A tryptophan on a loop is the most distinctive residue of this site on the target, a bacterial restriction endonuclease. Beside it, helices present a long strip of hydrophobic side chains bordered by charged ones. All structures and outcomes here are model predictions, and none comes from an experiment.

Target sequence: MDDYRLIEIETAKKHGATAKGTKKSIGDFLLKDNIQKPVNVKSNNVDKNNYSPNIISAKRLIKWLEQDGNQLFFIFVNYRKTDKGIEVINDSGLVPVEHISWNCLTIEAQGWGVIQMSRTLEIDKTQDLKGFFRGMKKAYEKFIDKETKKMAQIREMIKDF

Starting binder, a 65-residue minibinder: DDDEDDEDEEEALEFLEGLIKFAKKSGNTEAALILELLLHAVKVFRKMAVIRKLDKLIDDEEEEQ

This is the structural model for those sequences.
């Protein structure tokens, strides 16, 4: 069993739940068996240099949250692998997705976009869901600006033909 | 359903990237640049569509006014 799956199981236990392993589920487990309150566990091995997790696809996030009453939570777990097994260093606790600051998130190009952690987790408890979506929109506008500049450069190159 | 549409779009983008590679290897610089321009335009269009969806989520409660 890989480290990720073990962390999911143990984290679910800490929150009184059982981890689900299906790819079609938006979350790893449910709060109090409430189908509208899925929780995603994101784990990081602090001893590895290649951690840059995808948080969630924009398509899945938007389609989930556009339905009334749906929520999404994350638990971020930092761990270390030792001779004795997995050692959990810290656990963020439950973080509603709208509390994640866009200072630590970015949009990758694939599909509708994939929300990715770009630096150390930063929580903003004053941000509501609409505020989160406004921050998301700004990240998309930044991506579009960069693409538009590339298009302008190409158009200048084409002029010489 | 919607996942199938996304897979088709990804296949189309991969095909377009392959055409760009081929044009470059063939020395057809003009074709490669035109195809690159199209690729970036498609990416912008896709992201603008997401912005429109986000606008709906931001503005939903204002419709009650």

The binder began with its second helix lying along that strip. Leu33 and Leu37 sat near the target's Ile154 at one end, Lys47 and Val50 met the target's tryptophan, Trp112, in the middle, and Leu54 and Ile58 reached the target's Phe133 at the other end. A script chose the changes, and each design was compared with the best one so far, which I call the parent.

With the starting binder as the baseline, E64D kept predicted affinity where it was. Position 64 lay in the binder's C-terminal tail, where neither glutamate nor the shorter aspartate made lasting contact with the target. The starting binder remained the parent.

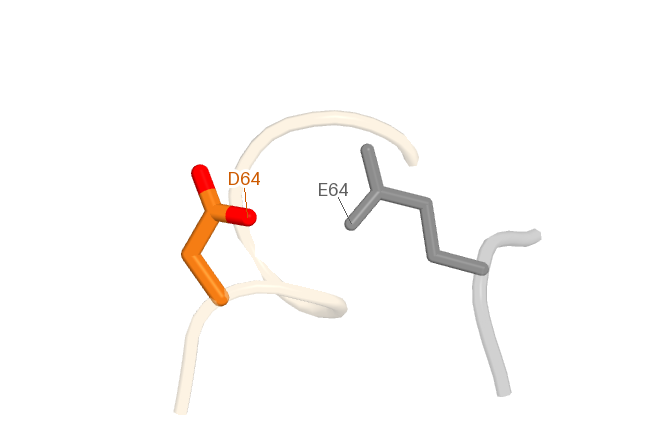
E64D, with the old binder laid onto the new pose and no target residue close enough to draw; close-ups show old side chains in gray, new ones in orange and target residues in blue. Dashes in these pictures mark polar contacts in a single prediction; the text follows the consensus of the predictions, so the two can differ.

When K43R, K47Y and K53R went into the second helix together, predicted affinity rose. Lys43 had only grazed the target, whereas Arg43 lay against the target's Glu147 and formed a salt bridge with it. Tyr47 kept the lysine's packing against the target's Ala109, Tyr140, Phe143 and Ile144, though it gave up Trp112 and the hydrogen bonds to the loop backbone. Arg53 stayed on Trp112 and traded contact with the target's Ile62 for a salt bridge to Glu66.

An aromatic ring plausibly suited the hydrophobic surroundings of position 47 better than a charged amine, and both arginines found acidic partners. This design alone could not say which change mattered. It became the parent, carrying all three forward.

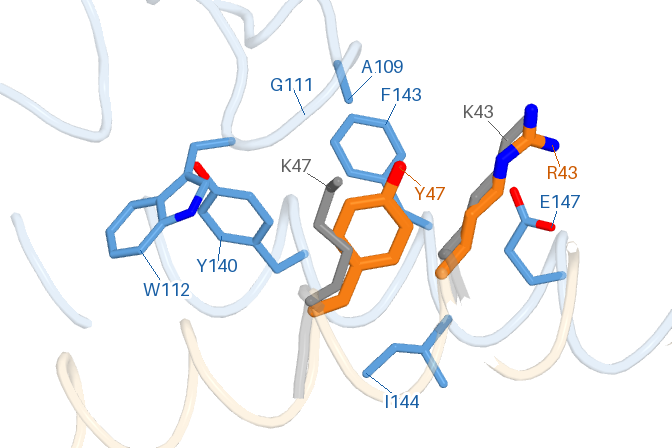
K47Y and K43R, with the target's Ala109, Trp112, Tyr140, Phe143, Ile144 and Glu147.

From what the model said, M48K likely had no effect on binding. Methionine and lysine at this second-helix position both only brushed the target's Ile144, so there was little packing to lose. The binder's Tyr47 picked up a hydrogen bond to the backbone of the target's Ala109, but the parent stayed.

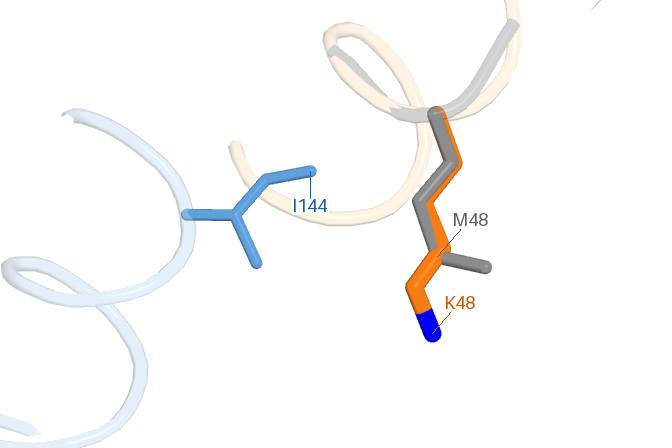
M48K beside the target's Ile144.

Computationally, the binder carrying D3P bound comparably to the parent. Asp3, in the acidic N-terminal loop, had formed a salt bridge with the target's Lys63, and proline made no persistent contact. An exposed ion pair on a flexible end is often worth little, because water competes for both charges. The change was not kept.

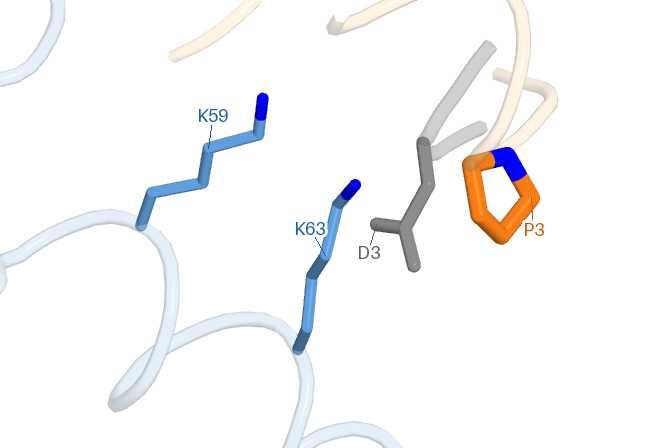
D3P, with the target's Lys59 and Lys63.

In this model, I58W appeared to leave the binder worse at binding the target. Ile58, late in the second helix, had rested on the target's Phe133 and Arg134. Tryptophan kept Arg134 and reached Lys130 and Lys137, but it lost Phe133. The bulky ring seemed to have swapped a hydrophobic partner for flexible, charged neighbors, and it was dropped.

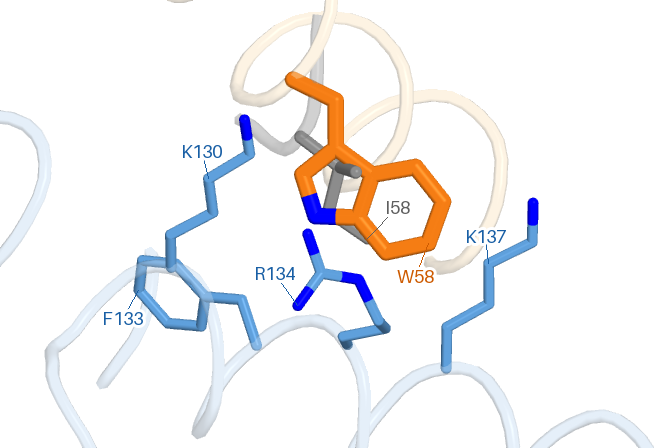
I58W among the target's Lys130, Phe133, Arg134 and Lys137.

The L54Y change hurt predicted binding badly. Leu54, on the second helix, had nestled among the target's Ile62, Phe133, Met136, Lys137 and Tyr140. Tyrosine lost both aromatic partners, and the binder's Arg53 came off Trp112 even as other binder residues moved onto it. The likely reading was that a long, rigid ring with a polar tip did not fit this pocket. Leucine stayed.

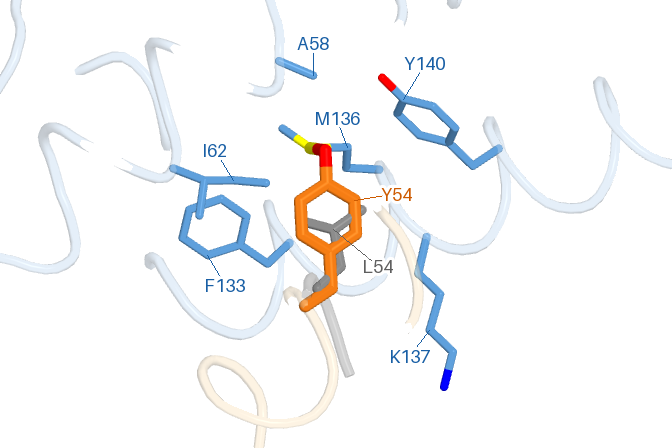
L54Y, with the target's Ile62, Phe133, Met136, Lys137 and Tyr140.

Against the parent, R43K held predicted affinity at baseline. Restoring lysine at this mid-helix position removed the salt bridge to the target's Glu147 while preserving the packing there. That suggested the earlier gain had owed more to Tyr47, Arg53 or both than to Arg43. With no advantage to switching, the arginine was retained.

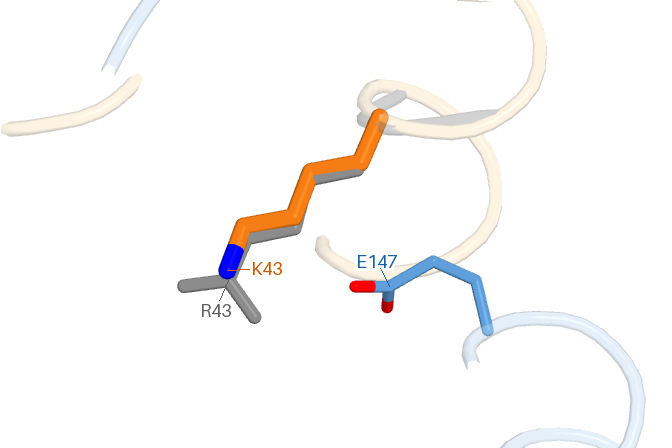
R43K next to the target's Glu147.

When E30I was put into the binder, computed affinity held. Glu30, near the start of the second helix, had touched the target's Phe161, and isoleucine added Ile158. A hydrophobic side chain looked a natural match for those two, but the extra contact at the edge of the interface brought no clear gain, and it was not adopted.

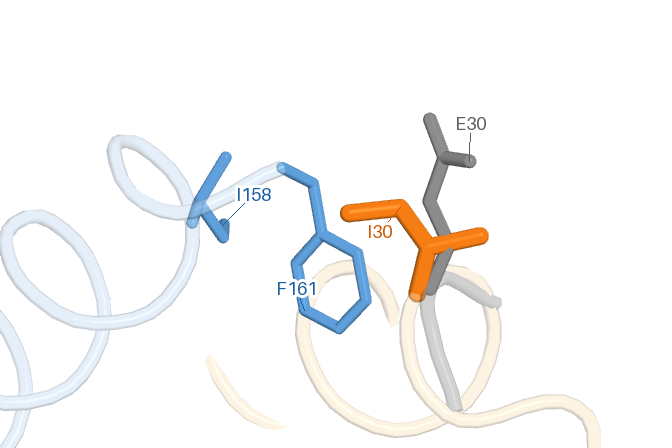
E30I, with the target's Ile158 and Phe161.

According to the model, L54A likely diminished binding. Where leucine had filled the target's pocket, alanine barely reached Ile62, Phe133 and Met136, probably leaving a gap. The predicted loss was smaller than with tyrosine, so underfilling this pocket seemed less costly than forcing a large polar ring into it. The parent kept Leu54.

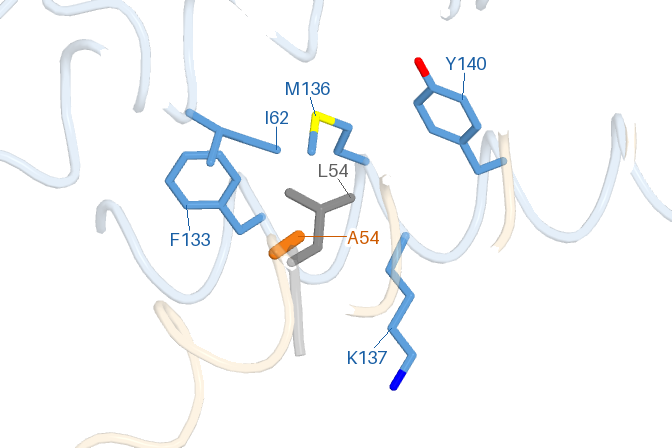
L54A, with the target's Ile62, Phe133, Met136, Lys137 and Tyr140.

In the calculations, the binder carrying E36Q, R46K and I58M bound about as well as the parent. All three lay on the second helix. Gln36 skimmed the target's Ile154 as glutamate had, and Lys46 sat on the target's Gly111 as arginine had. Met58 added the target's Lys130 while holding Arg134 and, unlike tryptophan, Phe133, which may be why it was tolerated. None was carried forward.

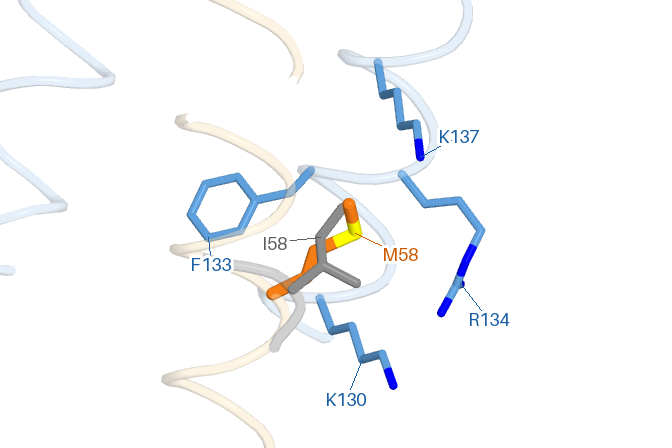
I58M, with the target's Lys130, Phe133, Arg134 and Lys137.

In this model, R46Y appeared to make the binder better at binding the target. Arg46, midway along the second helix, had lain against the target's Gly111, yet tyrosine hardly touched it, so direct contact did not explain the gain. The new interactions came from Glu9 on the binder's first helix. It packed against and hydrogen-bonded to Trp112, and formed a salt bridge with the target's Lys59 as the binder's Asp6 lost its own. Tyrosine may have helped the first helix settle against the target's loop, though that is an inference. This design became the parent.

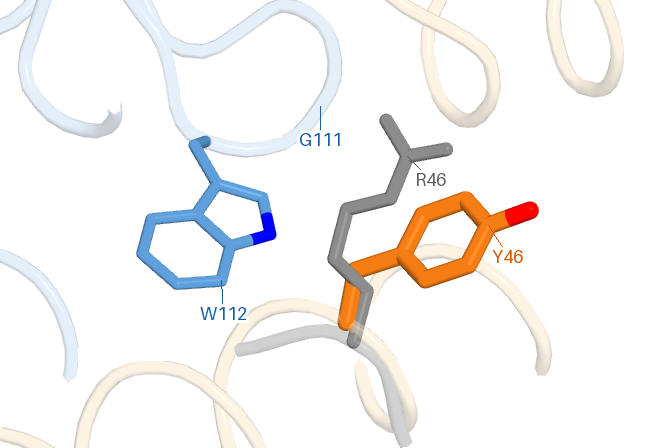
R46Y beside the target's Gly111 and Trp112.

The combination of E9A, R53F and E62D hurt predicted binding. On the first helix, Ala9 still touched Trp112 but could make neither the hydrogen bond to it nor the salt bridge to the target's Lys59. On the second, Phe53 packed against the target's Ile62, abandoning arginine's contacts with Trp112 and Glu66. The binder's Glu62 had been marginal, and aspartate there made no regular contact. The lost polar interactions at positions 9 and 53 were the likelier causes, but they could not be separated. The parent stood.

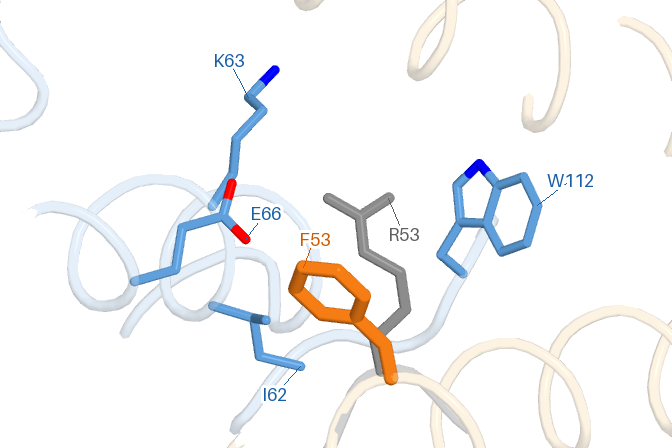
R53F, with the target's Ile62, Lys63, Glu66 and Trp112.

Relative to the parent, I34Q, V50T and D55N together lowered predicted affinity. Along the second helix, Gln34 leaned on the target's Ile158, which isoleucine had scarcely reached. Thr50 kept valine's contact with the target's Tyr140 but lost Trp112. Asn55 packed against the target's Lys137 and replaced the salt bridge there with a hydrogen bond. With two hydrophobic side chains turned polar and a charge removed, there were several suspects, and the design was set aside.

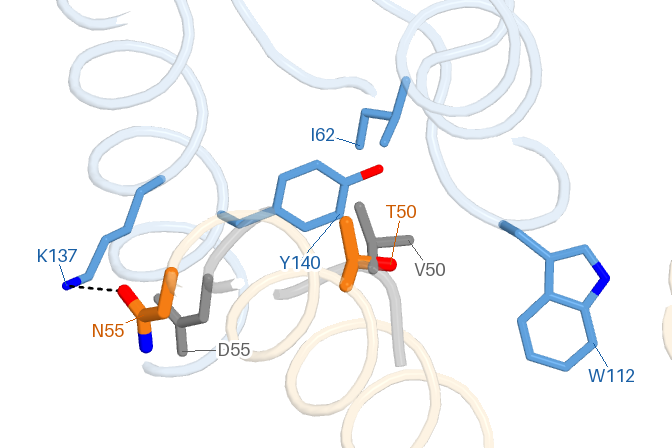
V50T and D55N, with the target's Ile62, Trp112, Lys137 and Tyr140.

When I34Q went in alone, predicted affinity held. Glutamine again made fuller contact with the target's Ile158 than isoleucine had, and the binder's Thr29 reached the target's Phe161. This peripheral position evidently accepted a polar side chain, making it an unlikely source of the preceding loss. The parent was unchanged.

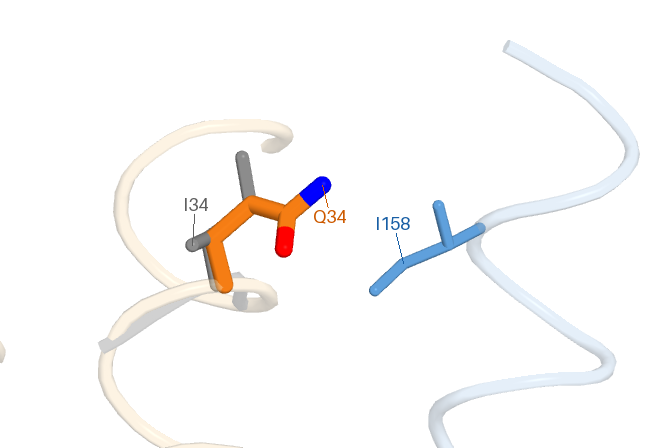
I34Q next to the target's Ile158.

From the model's account, V50T on its own likely diminished binding by a large margin. Threonine is nearly the same shape as valine, with a hydroxyl in place of one methyl. Once more it held the target's Tyr140 and lost Trp112, while the binder's Glu10 and Leu13 came away from the target's Gln110. Burying a hydroxyl between aromatic rings probably cost water contacts that nothing replaced. This change was enough to account for the loss in the triple design, although the contacts did not show why it did more harm alone. Valine stayed.

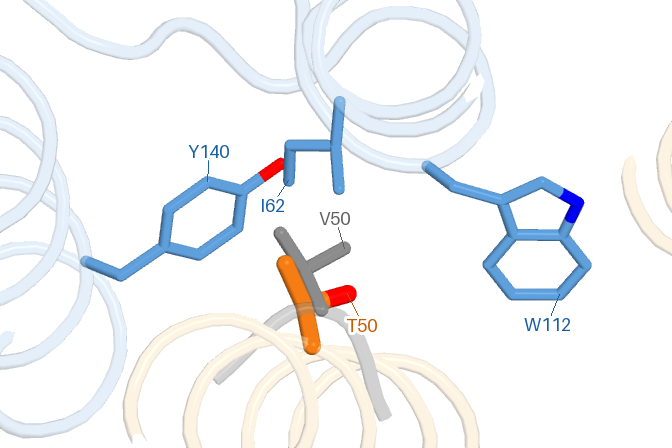
V50T, with the target's Ile62, Trp112 and Tyr140.

Computationally, the binder carrying A41G, V44A and V50T compared very unfavorably with the parent. Gly41 nearly lost the target's Met151, Ala44 nearly lost Ile144 and Glu147, and Thr50 again lacked Trp112. Trimming side chains thinned the second helix's contact face, and glycine also tends to destabilize helices. Since V50T had already caused a large predicted loss alone, the cost of the other two remained unknown. All three were discarded.

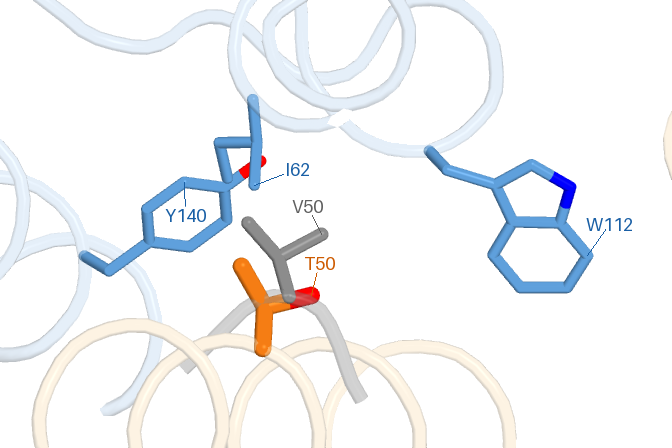
V50T from the design with A41G and V44A, shown with the target's Ile62, Trp112 and Tyr140.

In this model, I58M, D60E and E61P appeared to leave the binder no better or worse at binding. At the end of the second helix, Met58 preserved the contacts with the target's Phe133 and Arg134 and the backbone hydrogen bond to Lys130, and added Lys137. Position 60 stayed clear of the target with either acid, and Pro61 gave up glutamate's contact with Lys130. Proline was presumably tolerated because so little helix lay beyond it. The parent carried on unchanged.

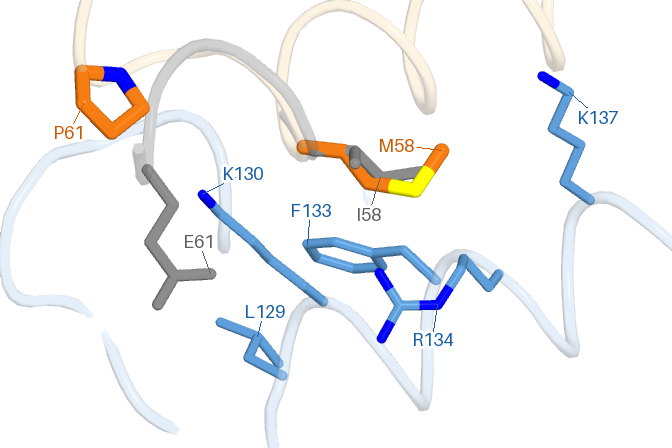
I58M and E61P, with the target's Leu129, Lys130, Phe133, Arg134 and Lys137.

The E17Y change hurt modelled binding. Glu17, on the first helix, had only just reached the target's Gln110, and tyrosine found no stable partner. Elsewhere, the binder's Leu13 left Gln110, Val44 left the target's Ile144, and Tyr47 lost its hydrogen bond to the target's Ala109. The ring may have shifted how the two helices sat, but its own contacts did not explain the loss. It was not kept.

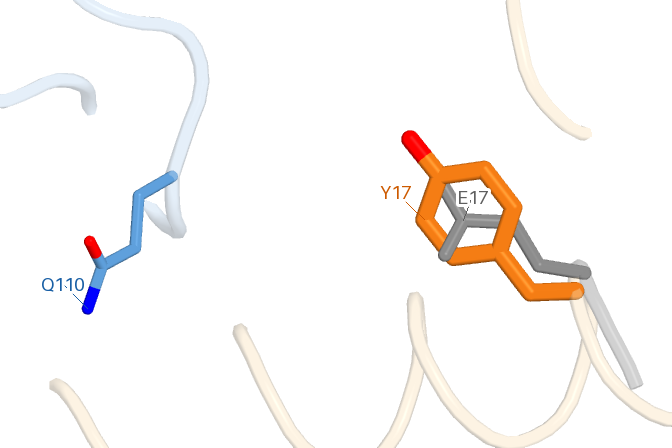
E17Y and the target's Gln110.

With the parent as the baseline, D55N left predicted affinity about level. Asp55, on the second helix, had formed a salt bridge with the target's Lys137, and asparagine made a hydrogen bond instead. A neutral polar partner apparently sufficed, which further pointed to V50T as the problem when these changes had been combined with I34Q. The parent was retained.

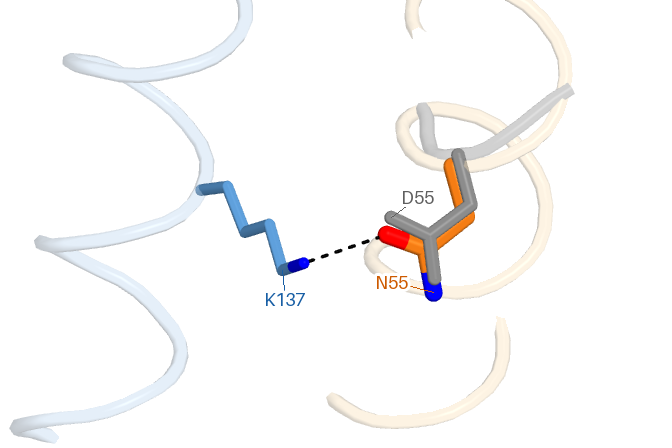
D55N beside the target's Lys137.

The best design overall was therefore the one carrying K43R, R46Y, K47Y and K53R. It was predicted to bind better than the starting binder, and its interface was modelled with confidence.

Final binder: DDDEDDEDEEEALEFLEGLIKFAKKSGNTEAALILELLLHAVRVFYYMAVIRRLDKLIDDEEEEQ

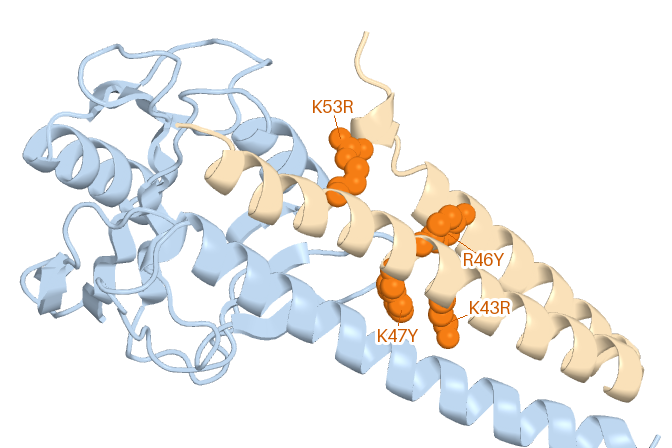
The whole final complex, with the target in pale blue, the binder in pale orange and the side chains that differ from the start as orange spheres.

For this target, the predictions favored a long helix with closely fitted hydrophobic side chains. The clearest preferences were valine at binder position 50, against the target's Trp112 and Tyr140, and leucine at 54, in the pocket formed by Ile62, Phe133 and Met136. Position 58 took isoleucine or methionine, both of which stayed on Phe133. The binder's Leu33, Leu37, His40 and Val44 covered the rest of the strip, though none was tested alone.

Around that core, the model favored tyrosine at binder position 46, and tyrosine at 47 together with arginine at 53, the latter paired with the target's Glu66. The binder's Glu9, linking Lys59 and Trp112 on the target, looked worth keeping, although that evidence came from a combined change. Salt bridges from positions 3, 43 and 55 were each dispensable, and extra packing at 30 or 34 brought no predicted gain. The changes to avoid were tyrosine at 17, tryptophan at 58, alanine at 54 and, above all, tyrosine at 54 or threonine at 50.